The target is a bacterial DUF3237 domain-containing protein.

Target sequence: MALGELINEETGTITGVRVLPATAEGANYEVCLRAEGSLRGSNYVTNWTYTQVERKDGTIYGHGDGVCKTECGQTLYLKGAGAAKAVTEDGVVYYKVINHWYTESEKFADLNGAAMAGDYDVNADGTTIAKMWILE

Starting nanobody, numbered sequentially along the chain: QVQLVESGGGLVRPGGSLRLSCAASGSPIALYAMGWYRQAPGKQRELVARIVDVDDINYADSVKGRFTISRDNAKNAVYLQMNSLKPEDTAVYYCNAERLIGRRGDYWGQGTQVTVSS

The two are predicted to dock like this:
Amino acid sequence: MALGELINEETGTITGVRVLPATAEGANYEVCLRAEGSLRGSNYVTNWTYTQVERKDGTIYGHGDGVCKTECGQTLYLKGAGAAKAVTEDGVVYYKVINHWYTESEKFADLNGAAMAGDYDVNADGTTIAKMWILE
Amino acid sequence: QVQLVESGGGLVRPGGSLRLSCAASGSPIALYAMGWYRQAPGKQRELVARIVDVDDINYADSVKGRFTISRDNAKNAVYLQMNSLKPEDTAVYYCNAERLIGRRGDYWGQGTQVTVSS
Repeated sequence: MALGELINEETGTITGVRVLPATAEGANYEVCLRAEGSLRGSNYVTNWTYTQVERKDGTIYGHGDGVCKTECGQTLYLKGAGAAKAVTEDGVVYYKVINHWYTESEKFADLNGAAMAGDYDVNADGTTIAKMWILE
Repeated sequence: QVQLVESGGGLVRPGGSLRLSCAASGSPIALYAMGWYRQAPGKQRELVARIVDVDDINYADSVKGRFTISRDNAKNAVYLQMNSLKPEDTAVYYCNAERLIGRRGDYWGQGTQVTVSS
């Protein structure tokens, strides 16, 4: 298994956090994210809602769903999951993530069934940076 | 770091109303549970109202039905509508931001004086 094409890069902002019932593993939150980026030359906006569990040992697990809409009129759906070590002293969470796309778009149909791995960084000010590569 | 500045305090007669505002800068309040606390002379600071979102609001028993907390994440602001004010509500009112995700921390404004007196 290897990293293939860099498929998308994006920046975003956390737009909301809700407190969910705690899990056996720890505190549980619902997080909303609005991100902007480029997918093979097409600009897009993606909105995510994901659950974030903060474990008692400080490790973090998250999973959720996104809807991506491109300027060229295409819609893509995302499912993703990730894990992170404890938040850094500078307040950054460094997720490693796996995402999967689904789309009815002919332009992006080769993404269906593909897996992507990447980085999702959440900065102290709630801004985010993500980079994703297709796994081969 | 989030910075909080309260306004809207003042002198009001019993039965009157005031609206406190808390303007936040340096960080979006979307990352925080927001609240109002108060401290009367010689007393400990006490919770007045706390809001995470519209379905997650907590009030002190002494203010239920009279005070309403709200937040506007787009304007980065939090409000406290205070109705039917009583002399017992006299205090310095502080805005609070409690970080929900990422690095934990509590942040406080400088306070605004509310005086309820005839």

All structures and changes in binding described here are computed predictions, not measurements.

Trial 1 makes L31->V in the binder's CDR1, where the leucine rests against the target's I14 and G126. With this mutation, the nanobody is predicted to bind worse than the starting design, which remains the baseline. The variant has no reliable placement on the target. Valine is one carbon shorter, so it may not reach both partners with the loop in its present position.

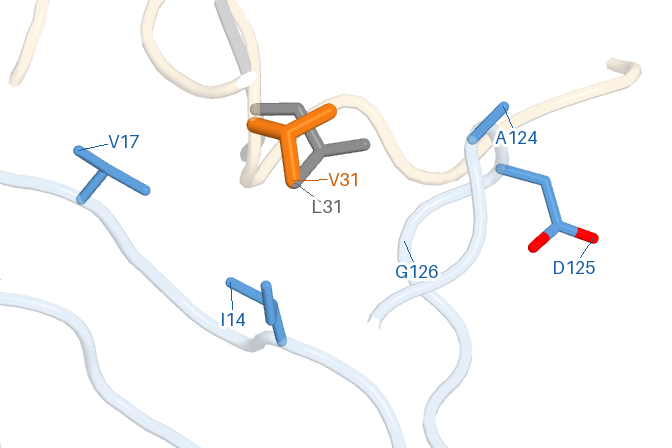
L31->V near target I14 and G126, with the old side chain in gray, the new one in orange and target residues in blue. In every panel, a dashed line is a polar contact in that particular model; the description keeps to bonds found in a majority of the models.

Trial 2 combines P28->K and L31->Q in CDR1 with D56->S in CDR2. P28 lies against target D125, L31 meets I14 and G126, and D56 only grazes V19. In predicted binding, the baseline has a large advantage. No dependable complex emerges. Placing polar glutamine against I14 could be costly, but the three effects cannot be separated.

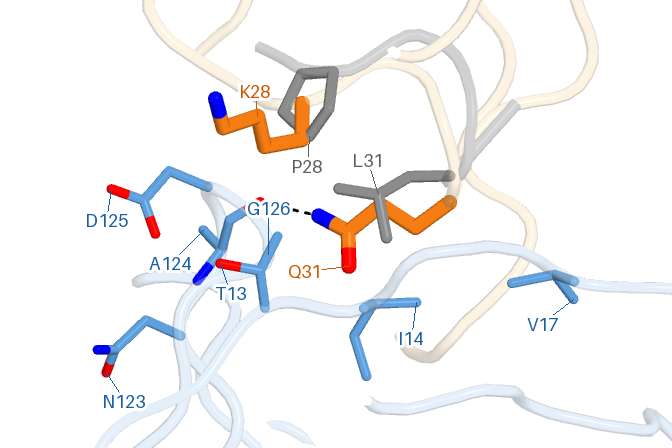
L31->Q and P28->K near target T13, I14, D125 and G126.

Trial 3 brings together S27->Y, A30->H and I101->H. S27 brushes target A124 and D125, A30 sits on T15, and I101, in CDR3, nestles against V17, Y29 and V31. The modeled complex suggests much looser binding than the baseline's. The pose becomes uncertain. Histidine seems a poor match for the hydrophobic patch under I101, though either enlarged CDR1 residue could also be responsible.

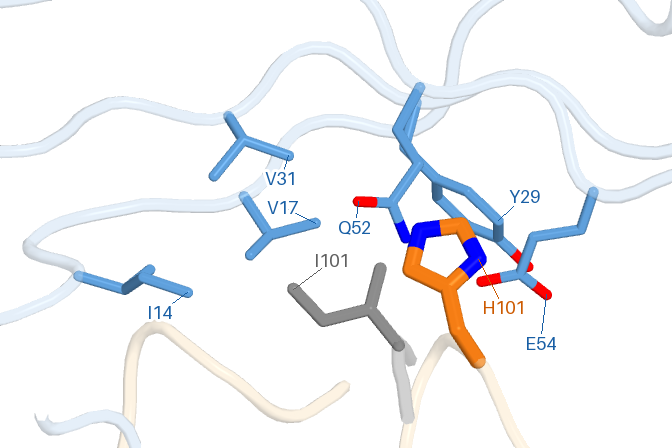
I101->H, laid onto the baseline's pose, near target V17, Y29 and V31.

Trial 4 tries L100->K in CDR3. The leucine leans on target V17 and Y29, and its backbone hydrogen-bonds to Y29. Given lysine here, the binder is expected to bind far worse. The prediction cannot settle on a pose, plausibly because a flexible, charged side chain makes a poor cover for this nonpolar surface.

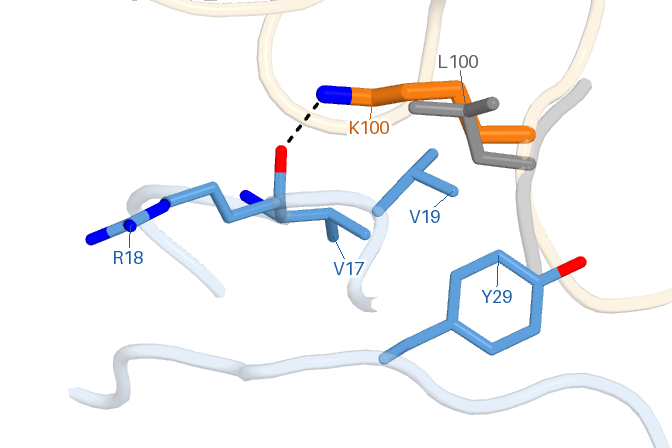
L100->K near target V17, R18, V19 and Y29.

Trial 5 introduces G102->Y, at a CDR3 glycine that just skims target E54 and V87. Variant versus baseline is roughly a tie in predicted binding, so the glycine stays. The tyrosine hydrogen-bonds to target Q52 and lies against Q52, I60, V87, V93 and V122, while its backbone bonds to E54. Binder L31 also picks up D125. There appears to be room for a ring, but these added contacts do not explain the unchanged outcome.

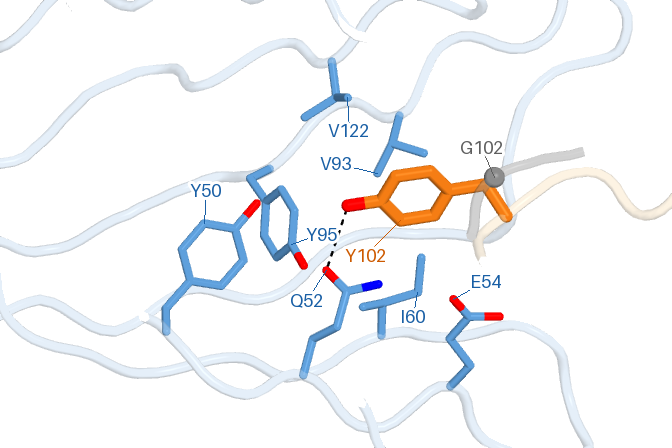
G102->Y near target Q52, E54, I60, V93 and V122.

Trial 6 makes G102->P at the same glycine beside target E54 and V87. The modeled complex suggests that this greatly weakens binding relative to the baseline. No trustworthy pose is found. Since tyrosine is tolerated, size is an unlikely cause. Proline restricts the backbone and lacks an amide hydrogen, either of which could disrupt the loop here.

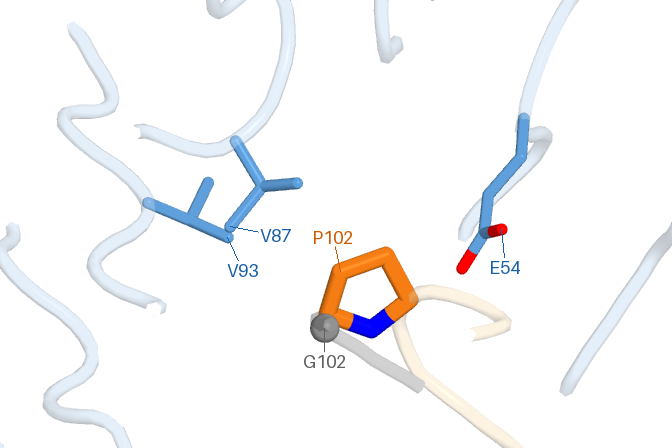
G102->P near target E54, V87 and V93.

Trial 7 tests L100->A, replacing the leucine that covers target V17 and Y29. With alanine, the binder is expected to bind far worse than the baseline. Its position on the target is unresolved. Alanine adds no charge and could still make the backbone hydrogen bond, so this result and the lysine one together point to a need for leucine's nonpolar bulk.

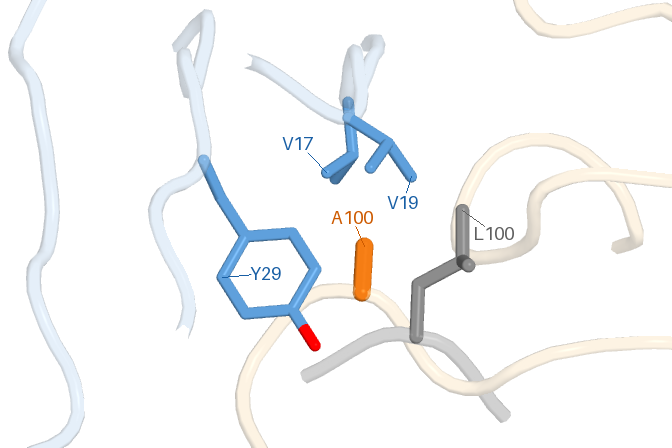
L100->A near target V17, V19 and Y29.

Trial 8 makes I101->Y, where the isoleucine fits against target V17, Y29 and V31. The computed comparison favors the baseline by a wide margin. The variant finds no convincing fit. The site probably suits a compact aliphatic group better than a ring with polar atoms, which would also be consistent with the earlier variant containing H101.

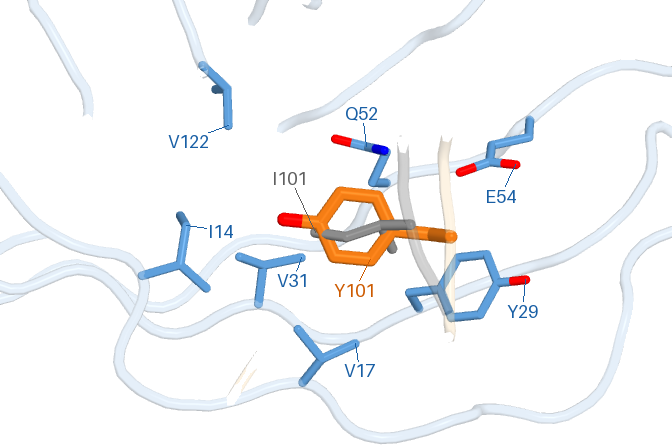
I101->Y near target V17, Y29, V31 and Q52.

Trial 9 tries A30->V in CDR1, where the alanine touches target T15. The modeled complex suggests tighter binding, and this variant becomes the baseline. Valine keeps T15 and extends to G16, while binder L31 gains contact with D125. The two extra methyl groups likely cover more of the target strand, whose glycine leaves the backbone accessible.

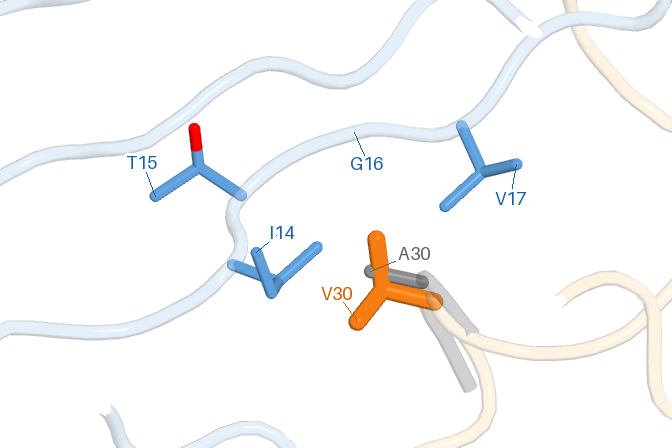
A30->V near target I14, T15, G16 and V17.

Trial 10 introduces R103->P in CDR3, where the arginine lies against target E89. With proline, the binder is predicted to bind better, so the mutation joins V30 in the baseline. The ring settles against target V87, G91 and A124. It may both supply a compact nonpolar contact and steady the loop. The contrast with position 102 shows how much proline's effect depends on its exact location.

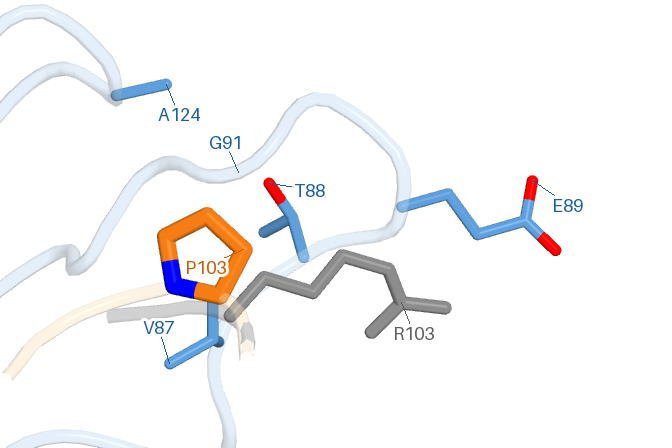
R103->P near target V87, E89, G91 and A124.

Trial 11 makes L31->V in this baseline, where the leucine touches target I14, D125 and G126. Predicted binding gives the baseline a large advantage. As in trial 1, the pose is unreliable, suggesting that V30 and P103 do not make up for the shorter side chain.

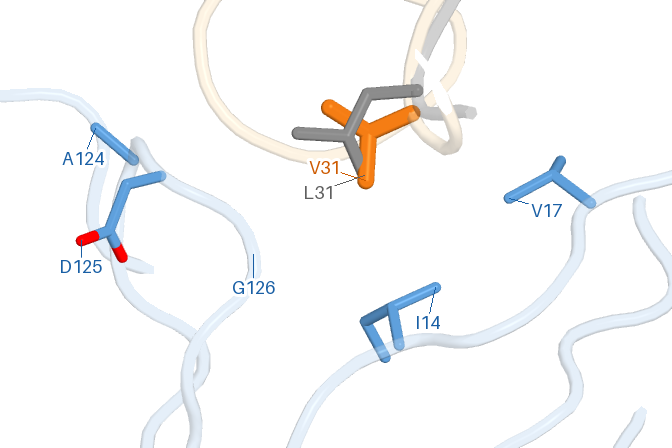
L31->V near target I14, D125 and G126.

Trial 12 tests S27->T, at a CDR1 serine in glancing contact with target A124. The model suggests essentially no change in binding, and the baseline keeps its serine. Threonine makes no persistent contact with the target, so its extra methyl probably has little to act on.

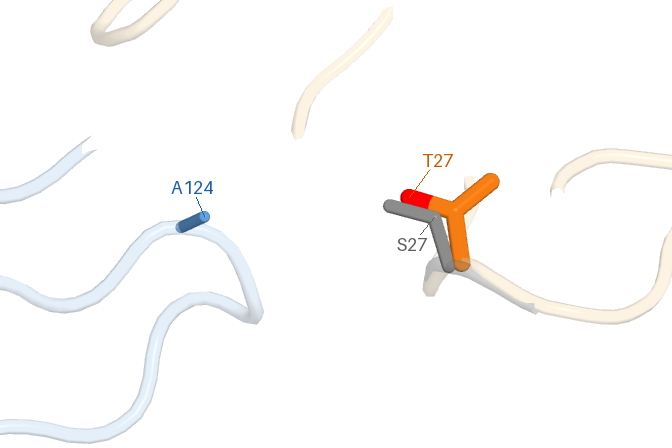
S27->T near target A124.

Trial 13 combines P28->T, V30->A and L31->V in CDR1. P28 rests on target D125, V30 on T15 and G16, and L31 on I14, D125 and G126. Given all three, the binder is predicted to bind better, and this becomes the baseline.

T28 now touches target T13 and G126 and forms a backbone-to-backbone hydrogen bond with D125. A30 meets I14 and T15, and V31 keeps only I14. Binder S27 lies against D125 and hydrogen-bonds to its backbone, while framework N73 bonds to the backbone of T15. The binder loses a salt bridge from D55 to target R18, along with L100's packing against Y29. CDR1 seems to have reseated, which could explain why V31 is now tolerated, though this trial cannot credit any single mutation.

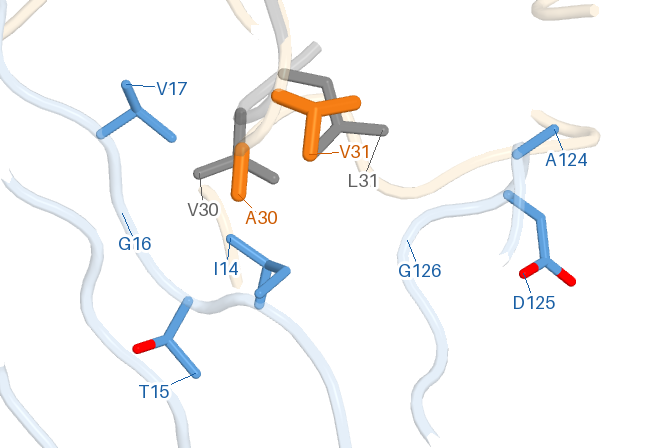
V30->A and L31->V near target I14, T15, G16, D125 and G126.

Trial 14 makes R99->M in CDR3, where the arginine hydrogen-bonds to the backbone of target A124. Against the baseline, the variant is at a large predicted disadvantage. Methionine only brushes A124. Binder I101 also loses target V31, and P103 loses A124. Methionine is long but cannot donate a side-chain hydrogen bond, so the arginine's bond probably helps hold CDR3 in place.

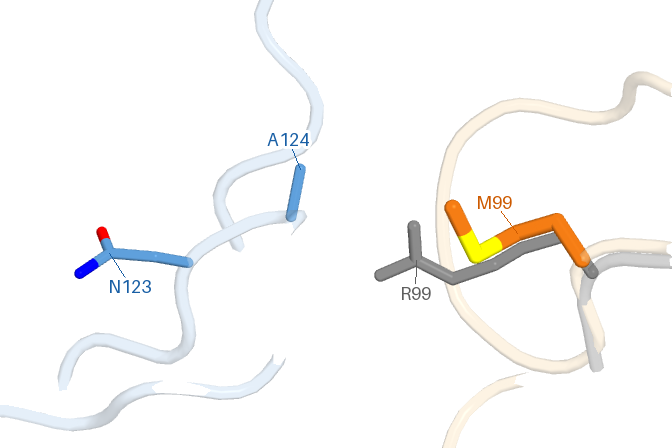
R99->M near target N123 and A124.

Trial 15 applies T28->P, replacing the threonine that touches target T13 and G126 and bonds to the D125 backbone. The modeled complex suggests much weaker binding than the baseline's. Proline contacts T13 and D125, but the hydrogen bond is gone, plausibly because proline has no amide hydrogen to offer. This isolates T28 as important when A30 and V31 are present.

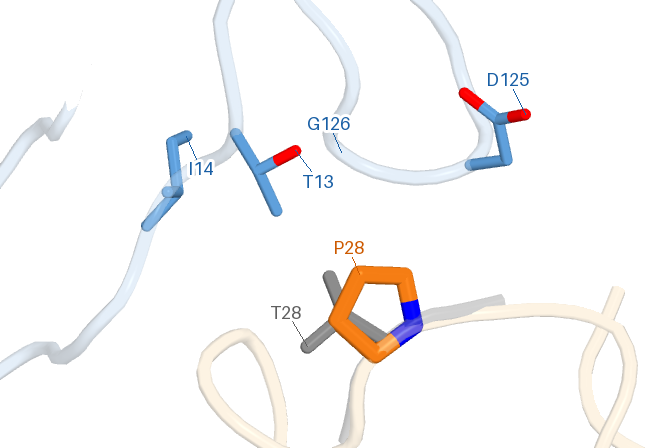
T28->P near target T13, D125 and G126.

Trial 16 combines V31->I, D53->E and R99->A. Binder V31 touches target I14, D53 in CDR2 forms a salt bridge with R18, and R99 bonds to the A124 backbone. With these mutations, the binder is predicted to bind worse, so the baseline stands. I31 adds contact with G126. E53 still touches R18 without a salt bridge, though binder D55 regains one. A99 has no lasting contact, and P103 loses V87. Losing R99 is a reasonable suspect given trial 14, but the other mutations may contribute.

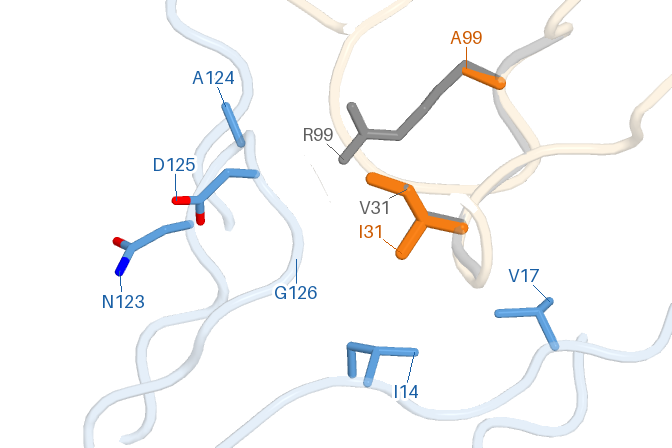
V31->I and R99->A near target I14, A124 and G126.

The best design is the one from trial 13, which carries P28->T, L31->V and R103->P, with position 30 back to alanine. It has a confidently modeled interface and is predicted to bind far better than the starting nanobody.

Final sequence: QVQLVESGGGLVRPGGSLRLSCAASGSTIAVYAMGWYRQAPGKQRELVARIVDVDDINYADSVKGRFTISRDNAKNAVYLQMNSLKPEDTAVYYCNAERLIGPRGDYWGQGTQVTVSS

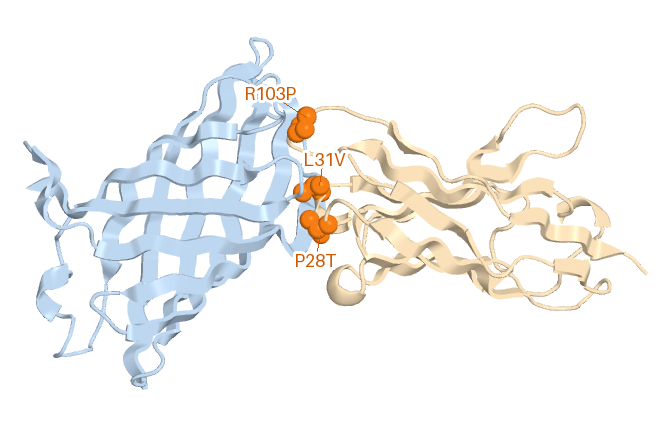
The whole final complex, with the target in pale blue, the binder in pale orange and side chains that differ from the start as orange spheres.

The predictions favor a binder that covers the target's V17, Y29 and V31 patch with sizable aliphatic side chains, as L100 and I101 do, and sets the compact ring of P103 against V87, G91 and A124. Around this core, they favor hydrogen bonds to the target backbone: from R99 to A124, from S27 and T28 to D125, and from N73 to T15. Binder D53 supplies an acidic partner for target R18, although its contribution is never tested alone.

In CDR1, the preferred size of the nonpolar residues over target I14 and T15 depends on the neighbors: V30 and L31 are favored alongside P28, while A30 and V31 do well alongside T28. The predictions argue against lysine or alanine at 100, tyrosine at 101, proline at 102, removing the hydrogen-bond donor at 99, and pairing P28 with V31.